Refining a minibinder against YusO

The starting design is a 72-residue minibinder with two helices, set against the putative HTH-type transcriptional regulator YusO from Acidobacteriota. All structures and binding effects described here are computed predictions, not measurements.

Target sequence: MDNSPVNDVSCGSHPCPVSAALIEAARTLEMRLEQALTPLQLSLAKFGVLRCLVHEERPLPLSAIAQRQKCVRSNMTQLTDRLEADGLVRRVDDPEDRRAVLAEPTPAGKVAFERAVEVLRAEEERFLMGLSADERGVMTDLVRRFVACEAHVAT

Starting design: SGEEFKKILKDYLEQLEGIFVYHKNRLKNFLKEKPSEEELEKFMKKIEKQVIEDLEKAYAKFLEKVEEAKKQ

This is the structural model for those sequences.
């Protein structure tokens, strides 16, 4: 089963090496960002929830958070439980629907979010340190064209 | 205005609470991992530094908002 096109990229009759490089870069960056958050006792998943709640500036139902994070609702309930146990998020009642449960960040959750942003930004800079500003700009443009081509083909 | 200053102060005090609760919970969670004396000492030095940094940033942000409010 490990004979997927991803593992054998080349041009012509073979998979393109650009695709393999993009996948490897994405996975490597994700791994490094996860590792950078570990001393803060956070994950990228927890950070994503905190970011969503902090930017919204109002309590959100768990379903809305799950939709924005593109994850299944059962995973969101478990993730929210862990964030609540950490003191970073709290559940509140919906005044318009007593059956709905909303979530919002605590003051500690806002601090955790701000610290995480600092740590992630520093790790991203270390990841890109070997590239000039011009090279980063070229890479960004190329990746965005790749994503746009994917969207066109998929439709 | 007095309402604007009251909100700035309230936000600052909430941020201070958040800083202390956040780092307290980090220490609590770290202790559950049953660290060695050396690991605990290293973690405590890191926490101390980060608390000071967080408090300094919170205060600087508070002063900045007070100065902005006084310009109006």
């Amino acid at each position: 089963m490990d004979n997927s096109p991803v593992n054998d990229v080349s041009c012509g009759s073979h998979p393109c090496p650009v695709s393999a490089a993009l996948i490897e870069a994405a996975r490597t960056l994700e791994m490094r960002l996860e590792q950078a958050l570990t001393p803060l006792q956070l994950s990228l998943a927890k950070f994503g929830v905190l970011r969503c709640l902090v930017h919204e500036e109002r309590p959100l139902p768990l379903s809305a958070i799950a939709q924005r994070q593109k994850c299944v609702r059962s995973n969101m309930t478990q993730l929210t439980d862990r964030l609540e146990a950490d003191g970073l998020v709290r559940r509140v009642d919906d005044p318009e629907d007593r059956r709905a449960v909303l979530a919002e960040p605590t003051p500690a959750g806002k601090v955790a979010f701000e610290r995480a942003v600092e740590v992630l930004r520093a790790e991203e800079e270390r990841f890109l340190m070997g590239l000039s500003a011009d090279e980063r700009g070229v890479m960004t443009d190329l990746v965005r064209r790749f994503v746009a081509c994917e969207a066109h083909v998929a439709t | 205005s007095g309402e604007e200053f009251k909100k700035i102060l309230k936000d600052y005090l909430e941020q201070l609470e958040g800083i202390f609760v956040y780092h307290k919970n980090r220490l609590k969670n770290f202790l559950k991992e049953k660290p060695s004396e050396e690991e605990l000492e290293k973690f405590m030095k890191k926490i101390e530094k980060q608390v000071i940094e967080d408090l300094e940033k919170a205060y600087a942000k508070f002063l900045e908002k007070v100065e902005e409010a006084k310009k109006q």

On the binder's first helix, Ile19, Val21 and Tyr22 cover a nonpolar helical patch formed by the target's Ala108, Val111 and Ala112. Further along, the binder's Asn25 and Arg26 form hydrogen bonds with the target's Asp86 and Gln41, respectively. On the second helix, Gln50 rests against the target's Arg115, Glu53 and Asp54 form salt bridges with that arginine, and Lys57 pairs with the target's Glu118. Each variant is built on the best design so far, called the current lead, and is compared with it.

The first edit is isoleucine 19 to glutamate. As far as binding the target goes, it is predicted to be detrimental. Isoleucine lies against the target's Val111, whereas the glutamate variant cannot be placed reliably on the target. A charged group is probably a poor neighbor for this nonpolar patch. The starting design remains the lead.

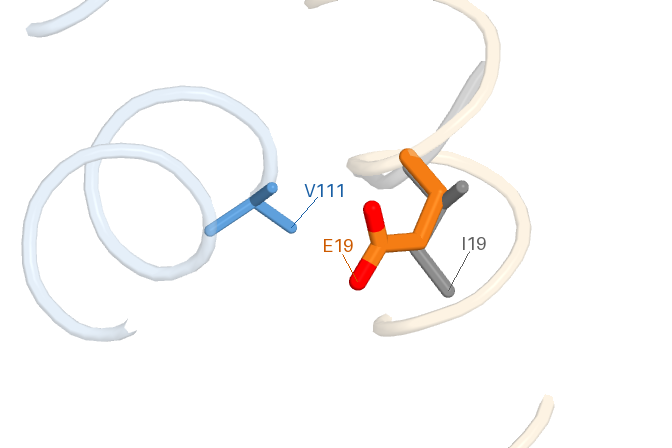
Isoleucine 19 to glutamate beside the target's Val111, with the old side chain in gray, the new one in orange and target residues in blue. Throughout, dashed lines are the polar contacts of just the one model drawn; some don't hold up in repeat predictions, and the text doesn't count them.

Next is lysine 24 to glycine, on the first helix. Against the target, the glycine form is predicted to perform better than the current lead. Neither residue keeps up a contact with the target, but the binder's Tyr22 gains a hydrogen bond to the backbone of the target's Leu40. Glycine usually destabilizes helices, and the contacts leave this gain largely unexplained, though the helix may settle differently. Gly24 is carried forward.

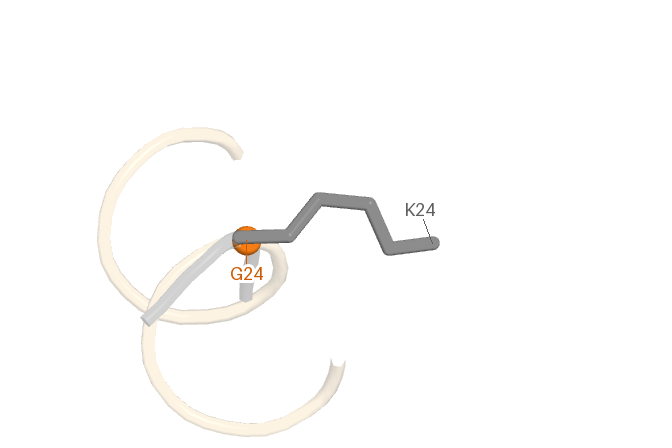
Lysine 24 to glycine, with no target residue near enough to be drawn.

Change tyrosine 22 to phenylalanine and the binder ends up a stronger binder in the model. Removing the hydroxyl costs the hydrogen bond to the target's Leu40, and the contact with its Leu88 also goes. The ring still covers the target's Ala108, Val111 and Ala112, and now presses against Leu40 and Arg115 too. This largely nonpolar site seems to value a well-seated ring above that hydrogen bond. Phe22 joins the lead.

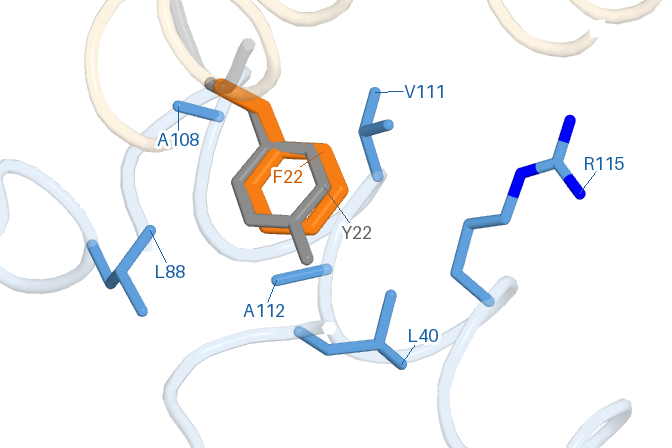
Tyrosine 22 to phenylalanine among the target's Leu40, Leu88, Ala108, Val111, Ala112 and Arg115.

In this binder, aspartate 54 to tyrosine sharply reduces predicted binding. The aspartate forms a salt bridge from the second helix to the target's Arg115, and with tyrosine there, no dependable bound arrangement emerges. Losing the charge is a likely cause, and the added bulk may contribute. Asp54 stays.

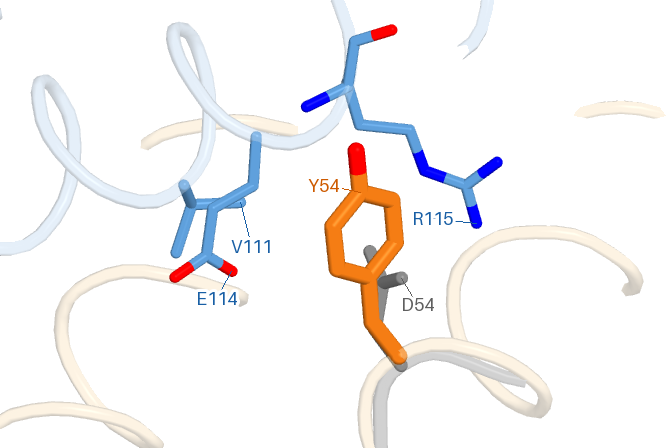
Aspartate 54 to tyrosine, overlaid on the earlier design's pose, near the target's Val111, Glu114 and Arg115.

In the variant combining glutamate 17 to tyrosine, glutamate 53 to leucine and lysine 57 to histidine, the modelled interaction is greatly weakened. Position 17 loses its faint contact with the target's Pro107. Leu53 and His57 give up the salt bridges to the target's Arg115 and Glu118, and the binder's Arg26 lets go of the target's Gln41. The missing charge pairs are plausible culprits, but the edits cannot be judged separately. None is kept.

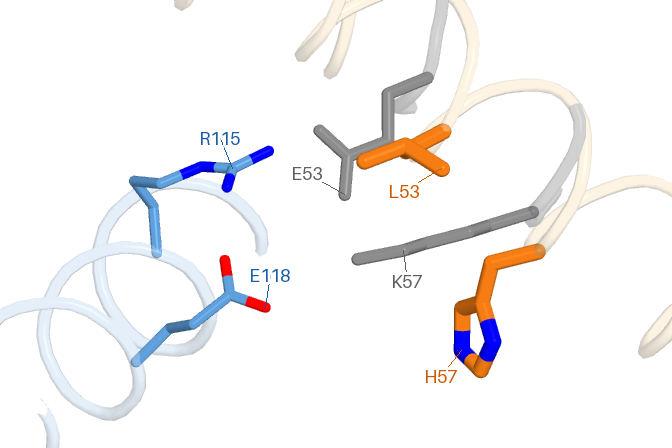
Glutamate 53 to leucine and lysine 57 to histidine, with the target's Arg115 and Glu118.

Together, glutamate 17 to methionine, isoleucine 19 to tryptophan and asparagine 25 to glutamine are expected to lower affinity substantially. Met17 remains peripheral, and Trp19 spreads over the target's Val111 and Arg115. Gln25 touches the target's Asp86 but lacks asparagine's hydrogen bond to its backbone. Elsewhere, the binder's Phe22 leaves the target's Ala108, and its Arg26 and Gln50 lose hydrogen bonds. The larger side chains may nudge the binder out of position. The lead is unchanged.

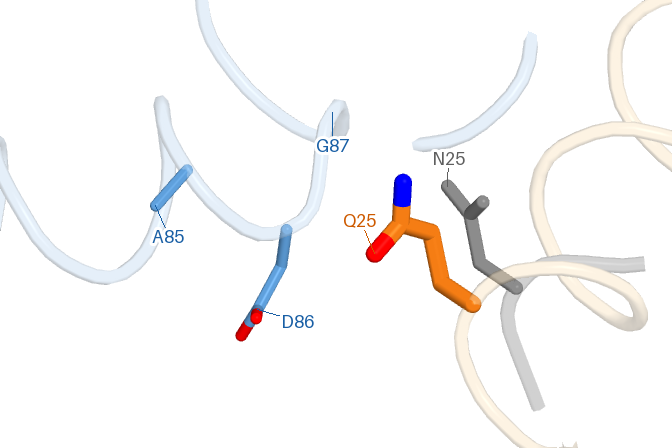
Asparagine 25 to glutamine beside the target's Ala85, Asp86 and Gly87.

For binding to the target, asparagine 25 to tyrosine is predicted to be beneficial. Asparagine bonds to the backbone of the target's Asp86, while tyrosine lies against both Asp86 and Gln41, hydrogen bonding to the former and to the backbone of the latter. The binder's Arg26 and Asn29 lose their own hydrogen bonds to the target's Gln41, but a ring with a polar tip apparently spans this region well enough to compensate. Tyr25 is adopted.

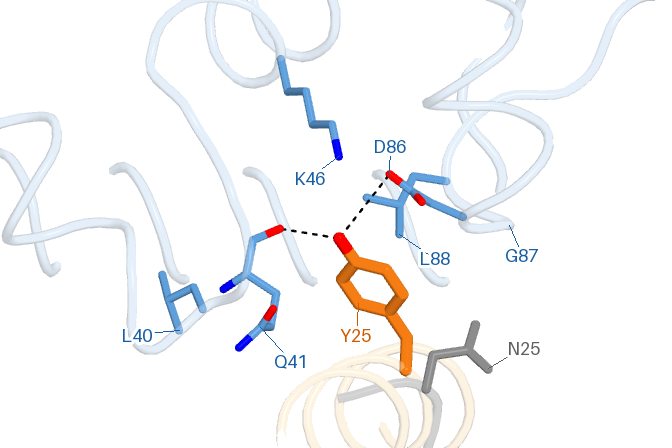
Asparagine 25 to tyrosine, with the target's Leu40, Gln41, Lys46, Asp86, Gly87 and Leu88.

With glutamate 33 changed to arginine, the binder is computed to perform worse than the current lead. Both side chains reach from the first helix to hydrogen bond with the target's Gln41, so the contacts do not explain the decline. Glu33 is retained.

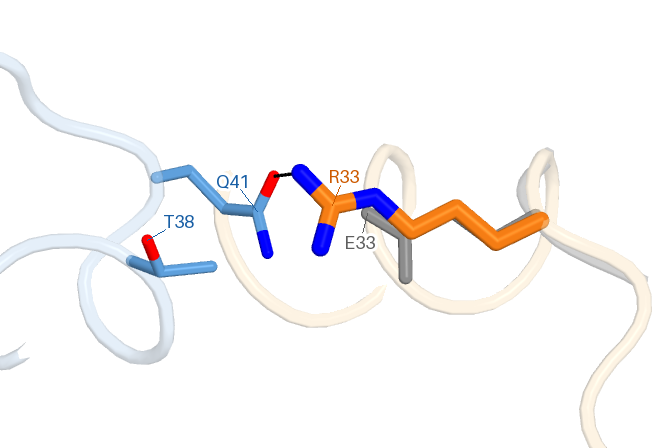
Glutamate 33 to arginine near the target's Thr38 and Gln41.

Swap glutamate 17 to threonine, glycine 18 to methionine and phenylalanine 30 to glutamate, and the result is a far weaker predicted binder. The original residues only graze the target: Glu17 at its Pro107, Gly18 at its Pro107, Ala108 and Val111, and Phe30 at its Gln41. The variant has no trustworthy placement. Glycine may permit a close approach that methionine blocks, though this combination cannot establish that. All three edits are dropped.

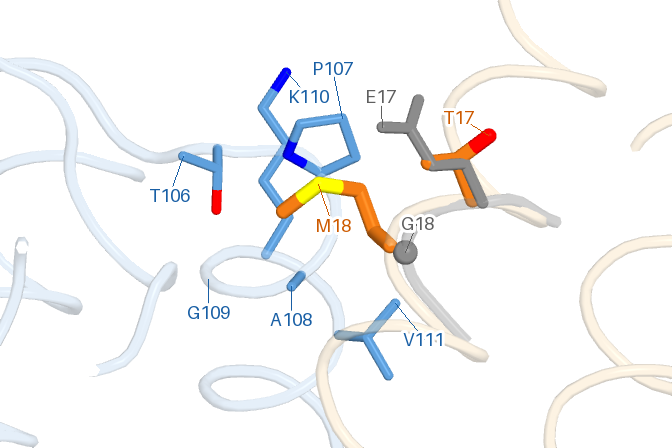
Glycine 18 to methionine and glutamate 17 to threonine, overlaid on the earlier design's pose beside the target's Thr106 through Val111.

Histidine 23 to aspartate reduces binding in the calculation. Histidine only brushes the target's Arg115, and aspartate makes a salt bridge with it. However, the binder's Gln50 and Glu53 lose their hold on that arginine, and its Arg26 ends up close to the same positive charge. The new bridge seems to compete with existing contacts instead of adding to them. His23 stays.

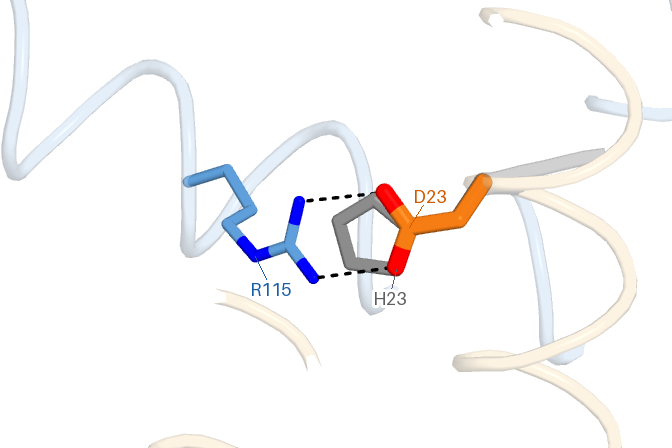
Histidine 23 to aspartate beside the target's Arg115.

With glutamine 15 to leucine, valine 21 to tyrosine and tyrosine 25 to methionine, the predicted interaction is weakened. Leu15 stays at the fringe, by the target's Val111. Tyr21 keeps valine's contact with the target's Ala108, reaches Gly87 and bonds to the Asp86 backbone. Met25 lies against the target's Gln41 and Leu88 but makes none of tyrosine's hydrogen bonds, a loss that may outweigh the additions at position 21. The lead stands.

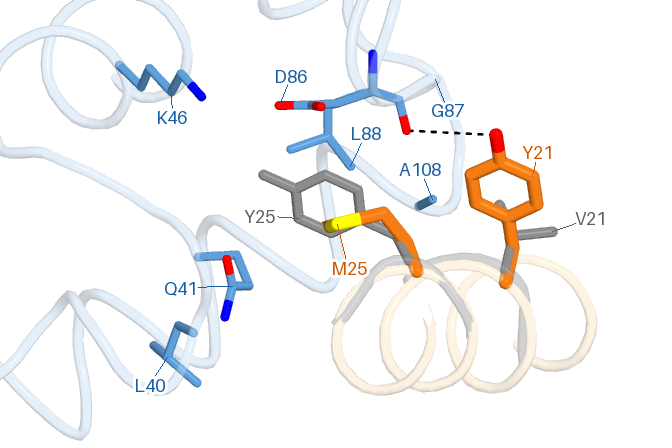
Tyrosine 25 to methionine and valine 21 to tyrosine, with target residues including Gln41, Asp86, Gly87, Leu88 and Ala108.

The combination of asparagine 29 to glutamine, phenylalanine 30 to lysine and glutamine 50 to aspartate is expected to raise affinity. Positions 29 and 30 meet the target's Gln41 much as before. Asp50 preserves glutamine's packing and backbone hydrogen bond with the target's Arg115, and adds a salt bridge. The binder's Phe22 also reaches the target's Leu42, and its Phe43 meets the target's Pro39. The extra charge pair is an appealing explanation, but no variant isolates it. All three edits enter the lead.

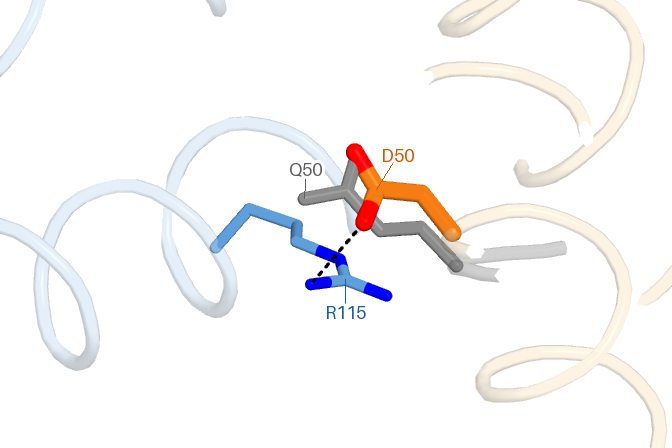
Glutamine 50 to aspartate beside the target's Arg115.

As far as predicted binding goes, glutamine 15 to arginine is roughly neutral. Glutamine skims the target's Val111, while arginine forms a salt bridge with its Glu114. At the edge of an interface, such a pair may gain little over contact with water. The edit is not kept.

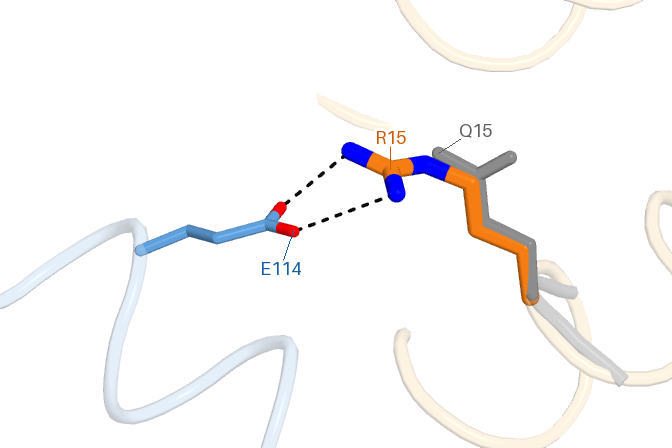
Glutamine 15 to arginine beside the target's Glu114.

The form carrying lysine 42 to glutamate, isoleucine 52 to lysine and aspartate 54 to phenylalanine is modelled to perform worse than the current lead. Binder positions 42 and 52 have no lasting contact with the target before or after. Phe54 trades the salt bridge for packing against the target's Val111, Glu114 and Arg115, while the binder's Phe22 withdraws from the target's Leu40, Leu42 and Arg115. That exchange looks unfavorable, although the other edits could affect the binder's fold. None is carried forward.

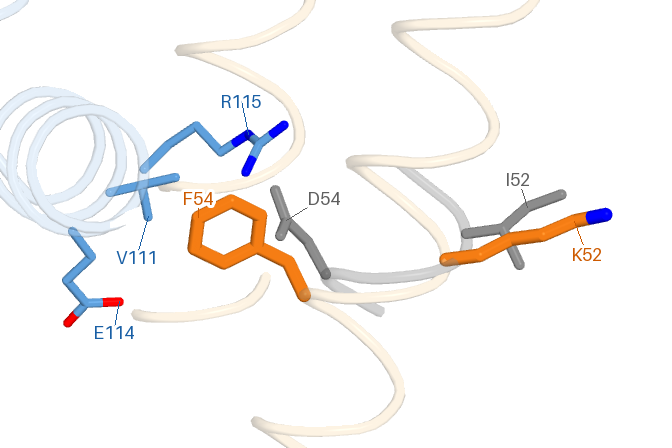
Aspartate 54 to phenylalanine and isoleucine 52 to lysine, with the target's Val111, Glu114 and Arg115.

Introduce glutamine 15 to methionine, arginine 26 to valine and aspartate 54 to asparagine, and the binder ends up much weaker by prediction. Met15 remains marginal. Arg26 bonds to the backbone of the target's Pro39 and lies along Leu40 and Gln41, whereas the short valine reaches only Leu40. Asn54, similar to aspartate in size but uncharged, loses the salt bridge to the target's Arg115. The binder's Phe22, Tyr25 and Phe43 also shed contacts. Loosening both helices at once probably explains the large drop, and the lead is retained.

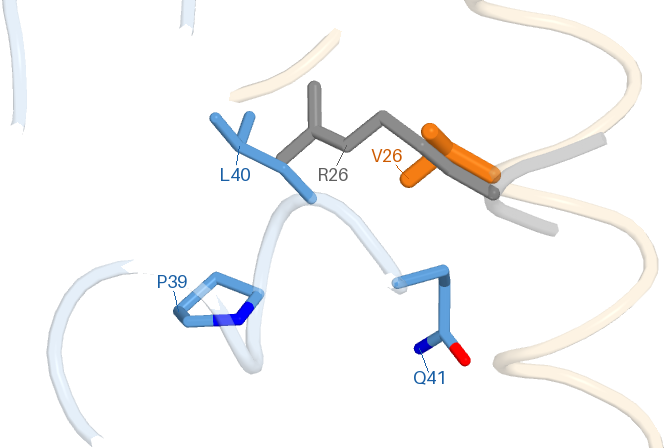
Arginine 26 to valine, with the target's Pro39, Leu40 and Gln41.

On its own, aspartate 54 to phenylalanine reduces computed binding. The ring again contacts the target's Val111, Glu114 and Arg115 in place of the salt bridge. The binder's Phe22 loses the target's Leu42 and Arg115, and its Tyr25 loses a hydrogen bond it makes in the lead to the target's Lys46. This edit alone is thus enough to cause a decline, suggesting that packing does not replace the negative charge. Asp54 remains.

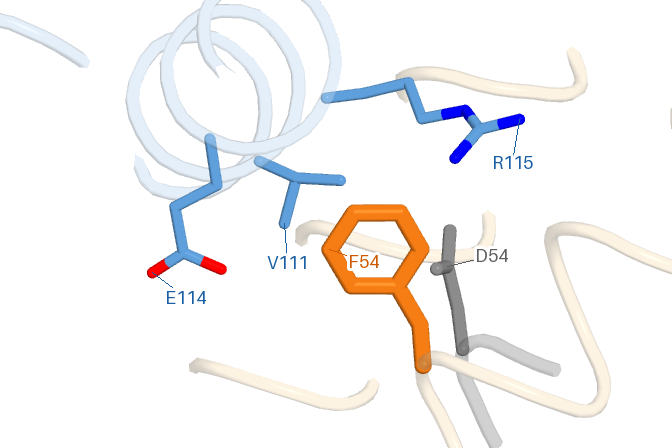
Aspartate 54 to phenylalanine near the target's Val111, Glu114 and Arg115.

In the variant with glutamine 15 to arginine, lysine 57 to arginine and lysine 71 to asparagine, the predicted interaction is essentially preserved. Arg15 again pairs with the target's Glu114 and also leans on Val111. Arg57 maintains the salt bridge to the target's Glu118, though it sits near the like-charged Arg115. Position 71 stays clear of the target. Either positive residue appears workable at position 57, but the lead is not replaced.

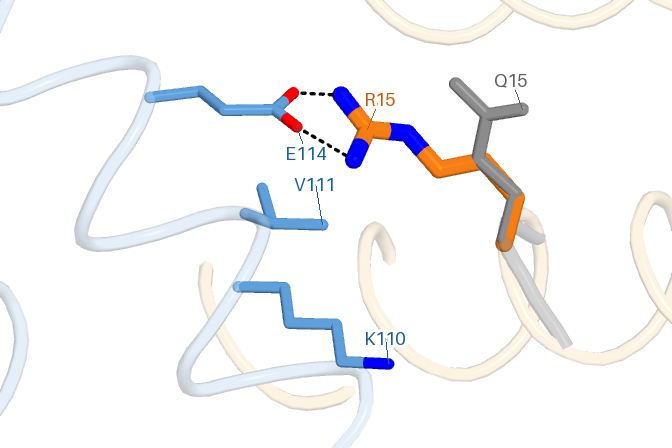
Glutamine 15 to arginine, with the target's Lys110, Val111 and Glu114.

Combining valine 21 to lysine, tyrosine 25 to asparagine and aspartate 54 to phenylalanine is expected to lower affinity severely. The edits put a charge beside the target's Ala108, remove the ring spanning its Gln41 and Asp86, and take an acid from its Arg115. No credible bound arrangement results. Earlier single edits favor tyrosine at 25 and aspartate at 54, so the losses may compound, while the share due to Lys21 is unknown. The edits are discarded.

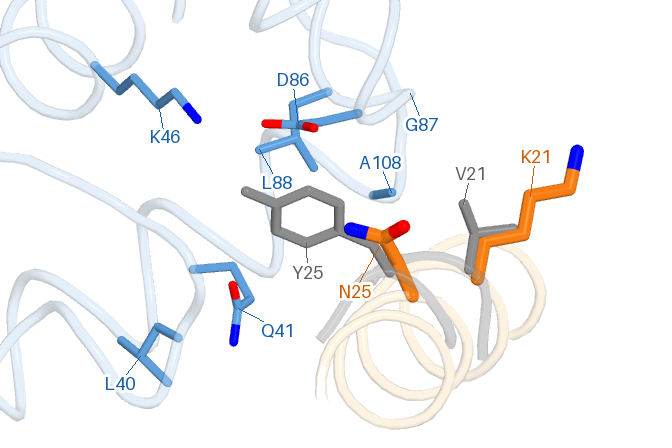
Tyrosine 25 to asparagine and valine 21 to lysine, with target residues including Gln41, Lys46, Asp86 and Ala108.

The best design overall carries Phe22, Gly24, Tyr25, Gln29, Lys30 and Asp50. It is predicted to bind far better than the starting design, and its interface is modelled with confidence.

Final design: SGEEFKKILKDYLEQLEGIFVFHGYRLKQKLKEKPSEEELEKFMKKIEKDVIEDLEKAYAKFLEKVEEAKKQ

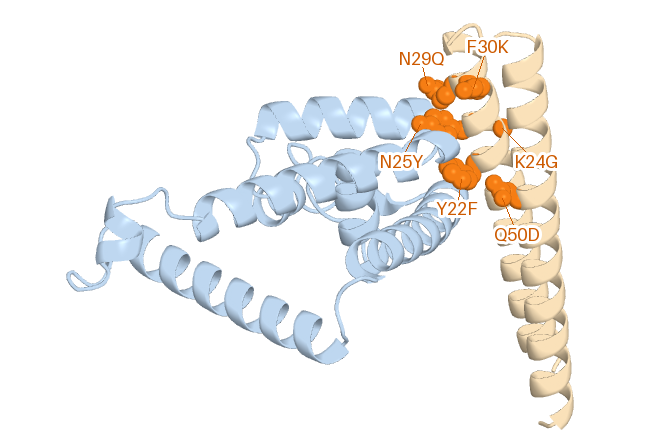
The final complex, with the target in pale blue, the binder in pale orange and the side chains that differ from the start as orange spheres.

The predictions favor a binder that covers the target's nonpolar patch with Phe22, which reaches from Leu40 and Leu42 to Ala108, Val111 and Ala112. The binder's Val21 and Ile19 provide nonpolar surroundings. At binder position 25, they favor tyrosine, whose ring and hydrogen bonds link the target's Gln41, Lys46 and Asp86. The binder's long Arg26, along with Gln29 and Phe43, holds the target's stretch from Pro39 to Gln41, though these side chains were not tested singly. Glycine is preferred to lysine at binder position 24, for reasons that remain unclear.

On the second helix, the predictions favor acids at positions 50, 53 and 54 around the target's Arg115, with the firmest evidence for Asp54, and a positive residue at 57 facing the target's Glu118. They argue against glutamate at binder position 19, an aromatic ring at 54, arginine at 33 and a competing acid at 23. An added salt bridge is not enough in itself: the one from binder position 15 brings no clear predicted gain, so a new contact is best judged together with what happens to the rest of the interface.